Interviewer: The starting design is a nanobody with this sequence: QLQLVESGGGLVQAGGSLRLSCTASGSTFLMGWFRQGPGKEREFVAYIIVRDGSTYYADSVKGRFTISRDNAKNTLYLQMNSLKSEDTAVYYCAAYPSPFAFRRVWGKGTRVTVSS

Its target is a DUF1844 domain-containing protein from Thermotogaceae: MEEKKEKLSMKDLILLFFSTISARCWARLGLTEDEYGDFYQDLEEARLGIDMLDAIFNKIKGLVDEEVRREMEGVLSTLKLNYFHQYQKSKKKETKNA

The predicted pose of the binder on its target:
Amino acid sequence: MEEKKEKLSMKDLILLFFSTISARCWARLGLTEDEYGDFYQDLEEARLGIDMLDAIFNKIKGLVDEEVRREMEGVLSTLKLNYFHQYQKSKKKETKNA
Amino acid sequence: QLQLVESGGGLVQAGGSLRLSCTASGSTFLMGWFRQGPGKEREFVAYIIVRDGSTYYADSVKGRFTISRDNAKNTLYLQMNSLKSEDTAVYYCAAYPSPFAFRRVWGKGTRVTVSS
Repeated sequence: MEEKKEKLSMKDLILLFFSTISARCWARLGLTEDEYGDFYQDLEEARLGIDMLDAIFNKIKGLVDEEVRREMEGVLSTLKLNYFHQYQKSKKKETKNA
Repeated sequence: QLQLVESGGGLVQAGGSLRLSCTASGSTFLMGWFRQGPGKEREFVAYIIVRDGSTYYADSVKGRFTISRDNAKNTLYLQMNSLKSEDTAVYYCAAYPSPFAFRRVWGKGTRVTVSS
């Protein structure tokens, strides 16, 4: 017997957006295929997405359970570390070729 | 349903070496090792990005531990050298199965005890 489906809460919608933006950040870091199936790095776009994820996390962290909070913080920290490394790689490549 | 199974834990004397393994039952995007010592919070040890093999280490293990992956066996390794008593912990394998997954999949852990 099917249970009645609850309406999607604003919190659930925000978590969906967090997940979707996270995936786009990975793509803009050049570490996964993008929405067109291409590997494409755009670090300005990645930075924008990461900054927005950080803002979302800070606003919602008190409204989610502890496990969700830790996982949001975990992926955000991992994205920031990878942004730093990709940024450093791009600076070394640019300097070497200049 | 991604599942992670760790192995290779045990008792070892300080200064010794041990290799941990973690076999994944499906696709992964990013894999890593975490550990939880007695009375401590779980802490990051190392991770590897599956696509390009890039590795990252916690400062406390840098130069002593090496993370690696065998793509054919879908198995993650952690080679632990120059072990210290403070490395005593339950070691957990963790993975992001895709870029859309912000929730990691965790193994059950494997215990490492370093005796002085």

How does the binder sit?

Designer: Across a mostly helical surface. Numbering each chain sequentially, not by an antibody scheme, binder Phe102 lies against target Phe18, Ser19, Val68, Glu71, Met72 and Val75. Binder Phe29, Leu30 and Pro99 gather around target Trp26, while binder Tyr47 and Tyr56 meet the helix carrying target Leu81. Binder Arg51 reaches target loop residues Gly30 and Phe39, and binder Arg104 pairs with target Glu71. These structures and all the binding effects, however plausible, are computed rather than measured.

Interviewer: The first trial changes Ala101, which has no stable target contact, to Ser. Would that make the binder better?

Designer: Probably, yes, so this becomes the parent, the design we build on and compare against. Ser101 has no stable contact either. Binder Ile49 now meets target Leu31, and binder Phe100 loses its backbone hydrogen bond to target Ser19. Any benefit seems indirect.

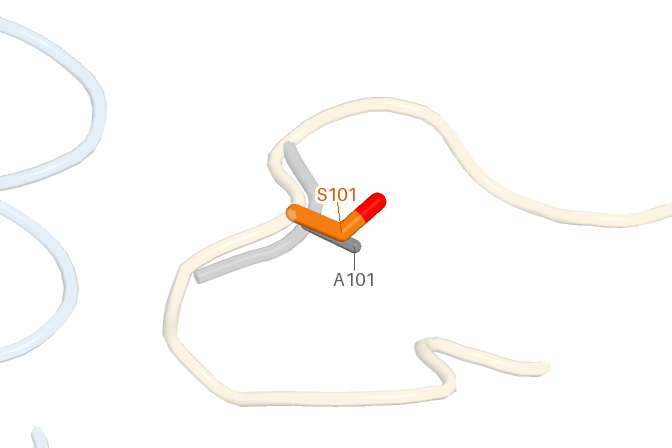
Ala101 to Ser, with the old side chain gray and the new one orange; target residues, otherwise blue, are too distant to appear. These views use one predicted model apiece and draw its polar contacts as dashes; a bond that most other predictions lack is treated as absent in the text.

Interviewer: Next come Ile49 to Gly, Phe100 to Tyr and Arg104 to Thr. The originals touch target Leu31, Ala23 and Glu71, respectively. Gain, loss, or wash?

Designer: A large predicted loss, with no reliable binding pose. Lost packing and a lost salt bridge could both contribute, but the mutations can't be separated here.

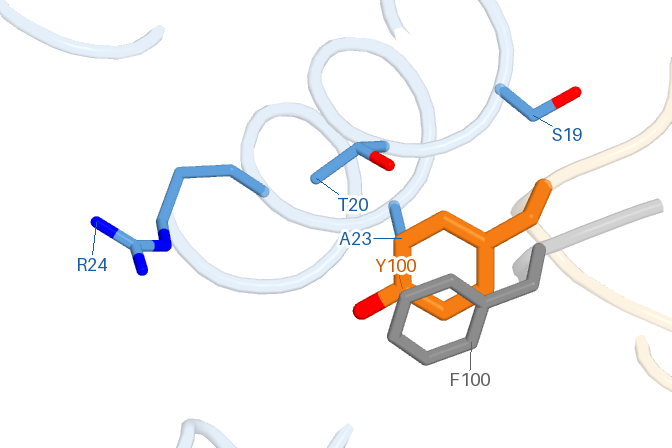
Phe100 to Tyr, overlaid on the earlier pose, near target Ser19, Thr20, Ala23 and Arg24.

Interviewer: Ile49 rests on target Leu31, and Asp52 forms a salt bridge with target Lys89. Any binding benefit from Ile49 to Leu with Asp52 to Ala?

Designer: None; the pair is a serious predicted liability. No convincing complex emerges. Leu branches differently and Ala has no charge, so either might upset the fit.

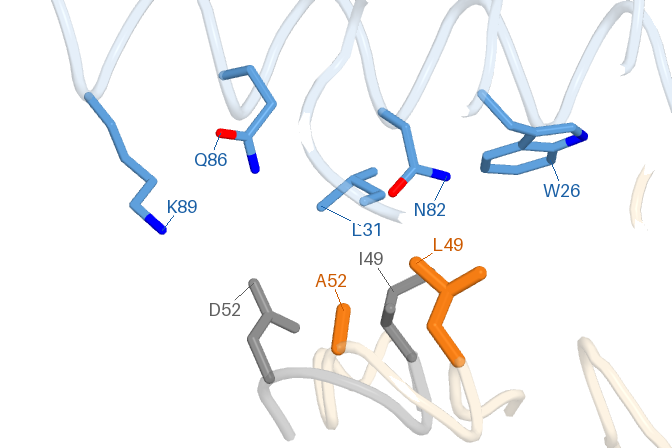
Ile49 to Leu and Asp52 to Ala, with target Leu31, Asn82 and Lys89.

Interviewer: Arg104 holds target Glu71 through a salt bridge and a backbone hydrogen bond. True or false: the Arg104 to Gln variant binds less tightly than the parent.

Designer: True, far less tightly in the prediction, and its placement is uncertain. Gln can hydrogen-bond but is neutral, suggesting that the charge matters in this parent.

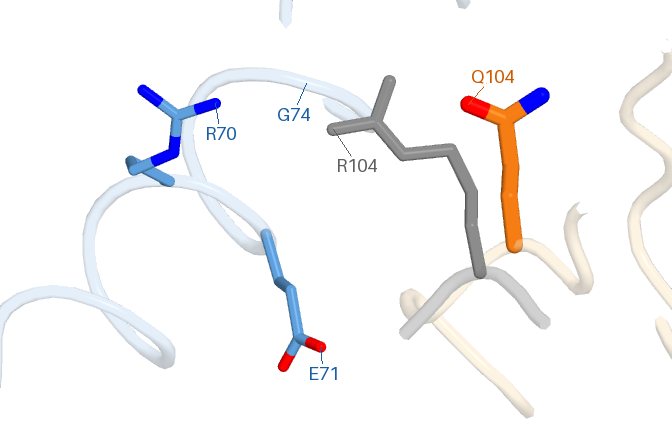
Arg104 to Gln beside target Arg70, Glu71 and Gly74.

Interviewer: Leu30 touches target Trp26, and Phe102 covers the patch around target Phe18, Met72 and Val75. Characterise the effect of Leu30 to Trp with Phe102 to Leu.

Designer: Favourable: predicted binding improves, and both carry forward. Trp30 keeps target Trp26, reaches Thr78 and hydrogen-bonds to Asn82. Leu102 retains only target Phe18, Ser19 and Val75. Elsewhere, binder Tyr47 gains target His85 and binder Phe44 meets target Leu81, though Arg104 loses its backbone bond. The broad indole bridging target helices plausibly drives the gain, but this trial doesn't isolate it.

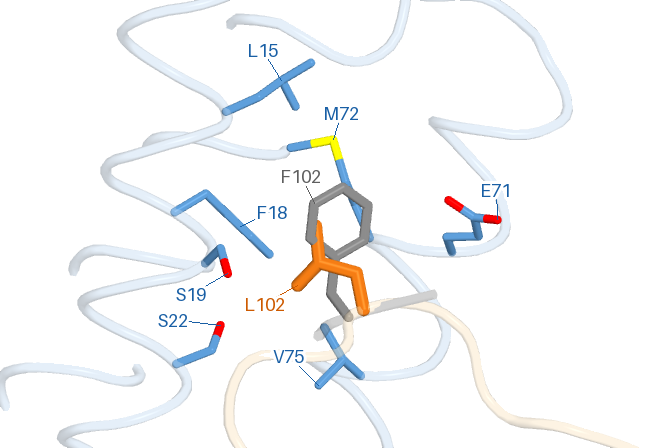
Phe102 to Leu among target Phe18, Ser19, Met72 and Val75.

Interviewer: Ile49 still leans on target Leu31. Could Ile49 to Gly alone weaken the interaction?

Designer: Yes, it likely weakens it greatly, leaving no dependable pose. Gly removes the hydrophobic side chain and may also loosen the backbone.

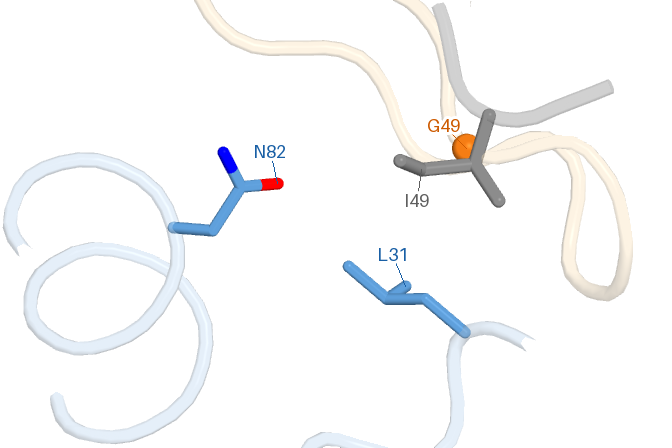
Ile49 to Gly near target Leu31 and Asn82.

Interviewer: Phe29 lies against target Trp26 and Thr32; Tyr56 touches target His85 and hydrogen-bonds to Gln86. Would Phe29 to Trp with Tyr56 to Thr make the binder better?

Designer: Probably not; it looks far worse, and can't be placed reliably. Trp might crowd its site, or Thr might fall short of its partners.

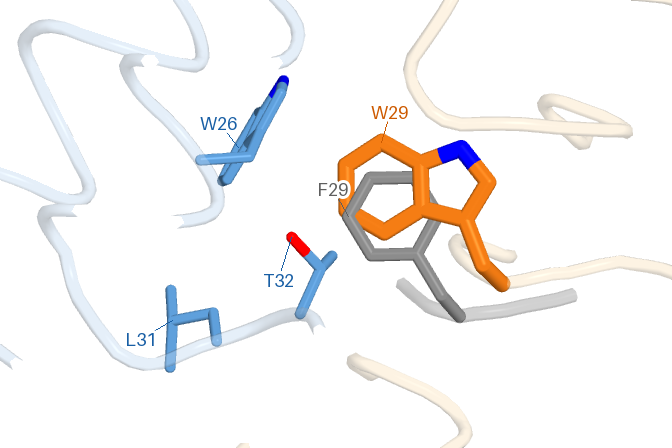
Phe29 to Trp beside target Trp26, Leu31 and Thr32.

Interviewer: Arg103 forms salt bridges with target Glu67 and Glu71, while Arg104 now hydrogen-bonds to target Thr78. Quick check on Arg103 to Lys with Arg104 to Asn: gain, loss, or wash?

Designer: A predicted loss. Lys103 keeps the bridge to target Glu67 but merely rests against Glu71. Asn104 has no lasting contact, and binder Leu102 loses target Val75. Shorter reach may be the cause.

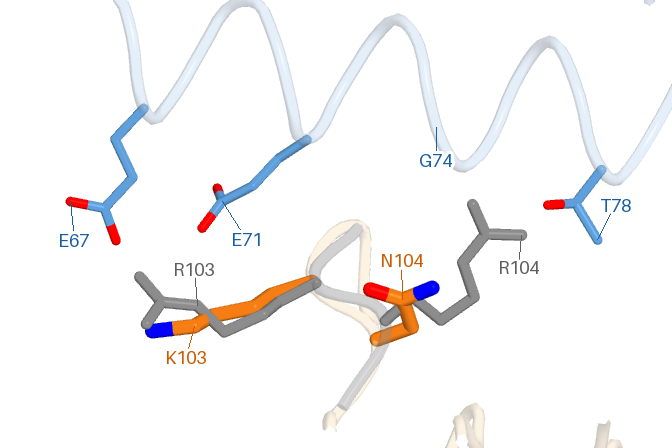
Arg103 to Lys and Arg104 to Asn, with target Glu67, Glu71 and Thr78.

Interviewer: Arg51 hydrogen-bonds to the target's Gly30 backbone and touches Phe39; Tyr56 engages target His85 and Gln86. Any benefit from Arg51 to Leu with Tyr56 to Trp?

Designer: None; predicted binding falls sharply. The replacements still touch target Phe39 and His85, but the hydrogen bonds to Gly30 and Gln86 disappear. Hydrophobic contact apparently doesn't compensate.

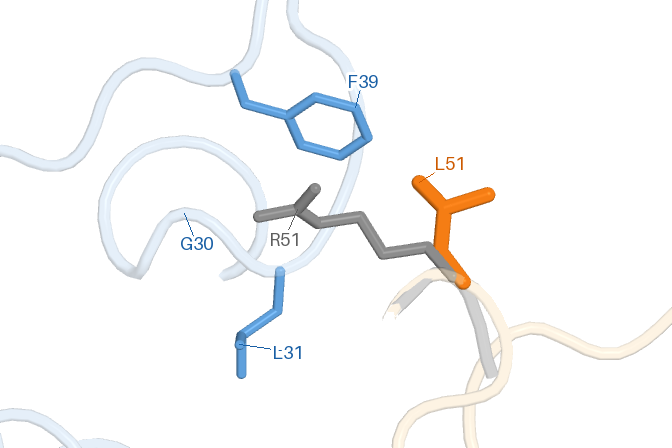
Arg51 to Leu near target Gly30, Leu31 and Phe39.

Interviewer: In this parent, Phe100 touches target Ala23 and has a backbone hydrogen bond to Ser19. True or false: Phe100 to Arg loosens binding.

Designer: True, it is expected to bind less tightly. The backbone bond survives, but contact with target Ala23 goes. That small nonpolar surface probably suits a ring better than a charged chain.

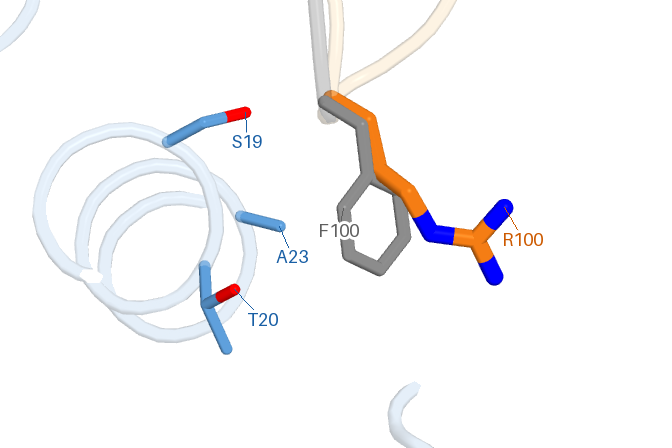
Phe100 to Arg beside target Ser19, Thr20 and Ala23.

Interviewer: Pro99 nestles against target Ala23, Trp26 and Thr32. How would you characterise Pro99 to Tyr?

Designer: Strongly unfavourable for modelled binding. Tyr99 finds no stable partner, although binder Tyr96 picks up target Trp26. Proline's compact, rigid ring may both fit the site and shape the loop.

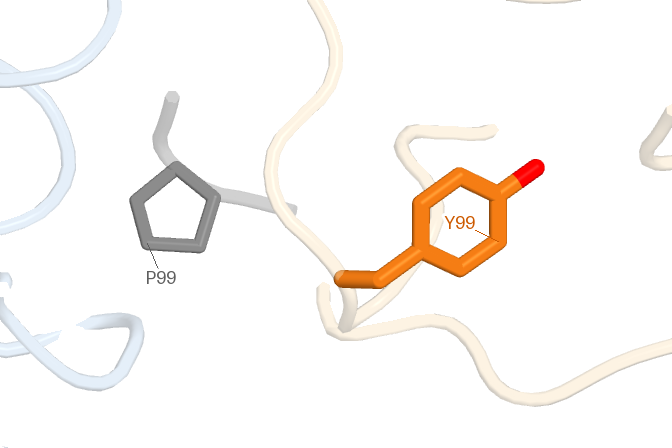
Pro99 to Tyr, with the old binder overlaid on the new pose and no target residue near enough to draw.

Interviewer: Arg51 contacts target Gly30 and Phe39, and Leu102 contacts target Phe18, Ser19 and Val75. Could Arg51 to Trp with Leu102 to Tyr weaken the interaction?

Designer: Unlikely; predicted binding stays similar, so the parent stays. Trp51 preserves the hydrogen bond to target Gly30, keeps Phe39 and adds Leu31. Tyr102 trades target Ser19 for Glu71 and Met72, while binder Arg103 loses its bridge to Glu71. Gains and losses may cancel.

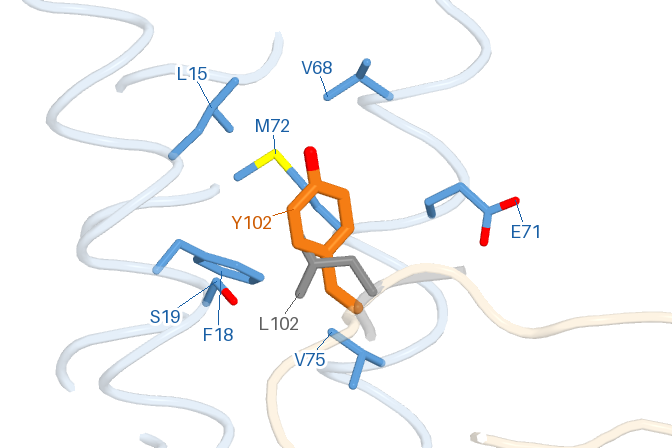
Leu102 to Tyr among target Phe18, Glu71, Met72 and Val75.

Interviewer: Tyr47 lies along target Leu81, Asn82 and His85, hydrogen-bonding to Asn82 and His85. Would Tyr47 to Ser improve the binder?

Designer: Probably not; it looks much worse. Ser47 makes no lasting contact, presumably being too short. Binder Tyr56 takes up target Asn82, but binder Trp30 loses both that partner and target Trp26, so the disruption seems to spread.

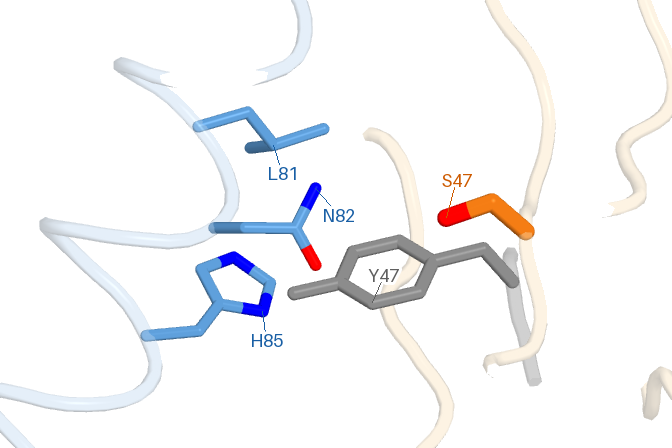
Tyr47 to Ser beside target Leu81, Asn82 and His85.

Interviewer: Take Arg51 to Leu, Ser54 to Val and Tyr56 to Arg. Arg51 meets target Gly30 and Phe39, Ser54 grazes target Lys89, and Tyr56 meets target His85 and Gln86. Gain, loss, or wash?

Designer: A heavy predicted loss, without a trustworthy pose. Leu51 again lacks a side-chain hydrogen-bond donor, but either accompanying mutation could matter as much.

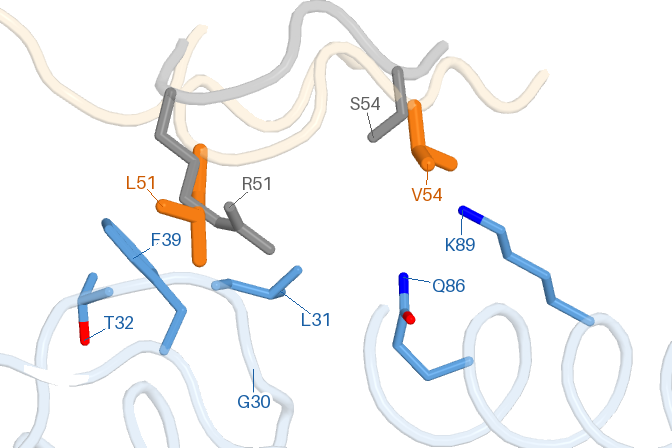
Arg51 to Leu and Ser54 to Val, overlaid on the earlier pose, near target Gly30, Phe39 and Lys89.

Interviewer: Trp30 touches target Trp26 and Thr78 and hydrogen-bonds to Asn82. Any benefit from changing Trp30 to Leu again?

Designer: None; it is a major predicted liability, with no settled pose. This leaves Leu102 without its companion mutation, suggesting that the earlier gain depends on Trp30.

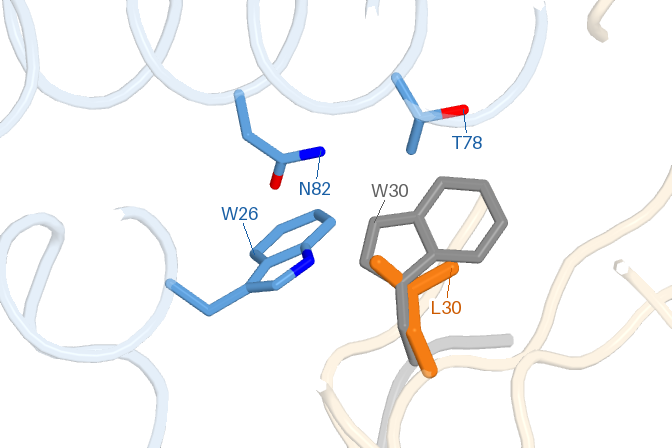
Trp30 to Leu near target Trp26, Thr78 and Asn82.

Interviewer: Now Arg51 to Ser, Tyr96 to Phe and Arg104 to Asn. Arg51 hydrogen-bonds to the target backbone at Gly30, Tyr96 to the backbone at Gly74 and Val75, and Arg104 to target Thr78. True or false: this variant binds less tightly.

Designer: True, by a wide predicted margin, and its position is unresolved. Phe lacks the hydroxyl, while Ser and Asn are shorter, so lost hydrogen bonds are a reasonable guess.

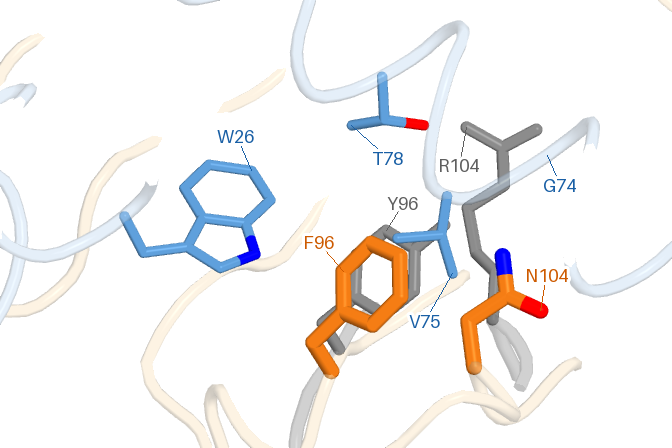
Tyr96 to Phe and Arg104 to Asn, with target Gly74, Val75 and Thr78.

Interviewer: Back to Tyr47, against target Leu81, Asn82 and His85. Characterise Tyr47 to Lys.

Designer: Very unfavourable: computed binding suffers badly, and no credible pose appears. A flexible, charged chain probably can't replace a hydrogen-bonding ring.

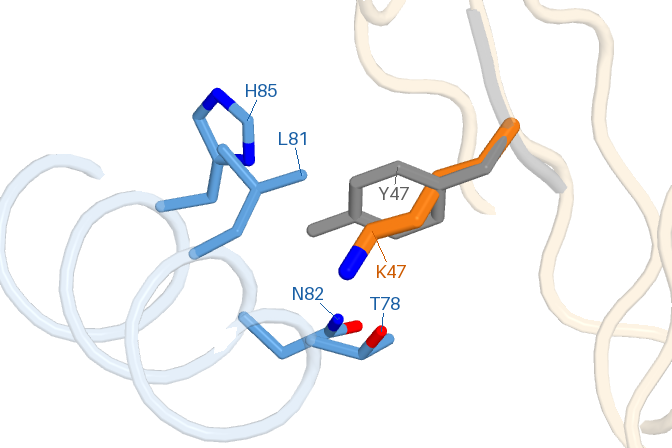
Tyr47 to Lys, overlaid on the earlier pose, near target Leu81, Asn82 and His85.

Interviewer: Consider Tyr47 to His, Leu102 to Phe and Arg103 to Tyr. Tyr47 has those same partners, Leu102 touches target Phe18, Ser19 and Val75, and Arg103 bridges to target Glu67 and Glu71. Could these weaken the interaction?

Designer: Unlikely; they are predicted to strengthen it, and all are kept. His47 hydrogen-bonds to target Thr78 and Asn82, Phe102 regains target Glu71 and Met72, and Tyr103 lies on target Val68 and Glu71. Binder Trp30 shifts its hydrogen bond to target Thr78, and binder Asp52 regains target Lys89, though binder Tyr56 loses its bond to target Gln86. Fuller aromatic packing and a compact polar ring may explain the gain, but no single mutation can claim it.

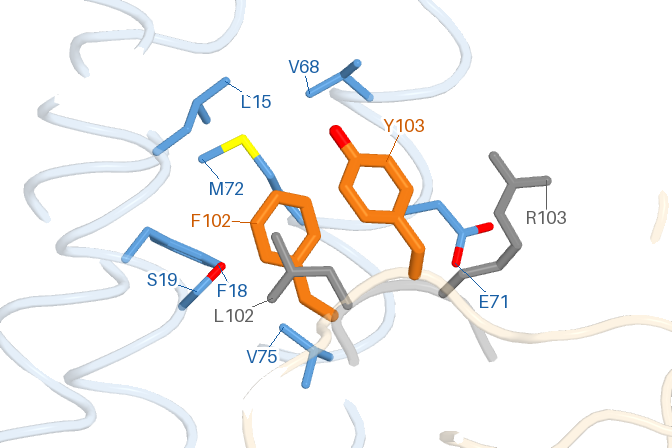
Leu102 to Phe and Arg103 to Tyr among target Phe18, Val68, Glu71 and Met72.

Interviewer: Which design is best overall?

Designer: That one, predicted to be far better than the start. It carries Leu30 to Trp, Tyr47 to His, Ala101 to Ser and Arg103 to Tyr, with Phe102 restored: QLQLVESGGGLVQAGGSLRLSCTASGSTFWMGWFRQGPGKEREFVAHIIVRDGSTYYADSVKGRFTISRDNAKNTLYLQMNSLKSEDTAVYYCAAYPSPFSFYRVWGKGTRVTVSS

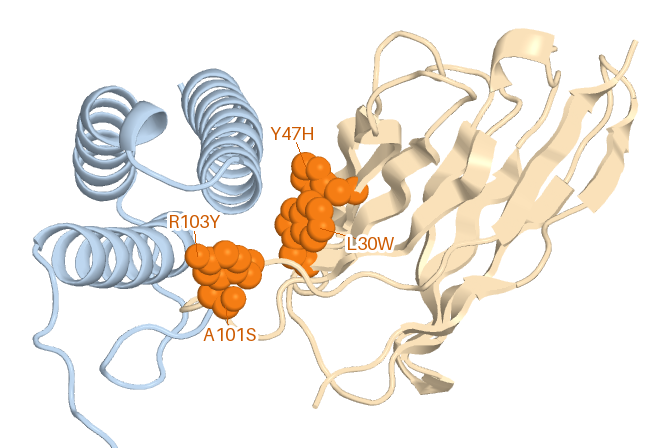
The whole final complex, with the target pale blue, the binder pale orange and side chains that differ from the start as orange spheres.

Interviewer: So what does this target want from a binder?

Designer: The predictions favor rings against its helices, supported by hydrogen bonds. That means Trp30 spanning target Trp26 and Thr78, a polar ring such as His or Tyr at binder position 47 facing target Asn82, and Phe102 with Tyr103 covering the patch around target Phe18 and Val68. They also favor hydrophobic Ile49, compact Pro99, aromatic Phe100, positively charged Arg104 and, for unclear reasons, Ser101.

With less certainty, since these changed only in combinations, they favor keeping binder Phe29, Asp52, Tyr56 and Tyr96, plus a large hydrogen-bond donor at position 51. They argue against shrinking binder positions 30 or 49, putting Ser or Lys at 47, placing bulky Tyr at 99 or Arg at 100, and removing the charge at 104.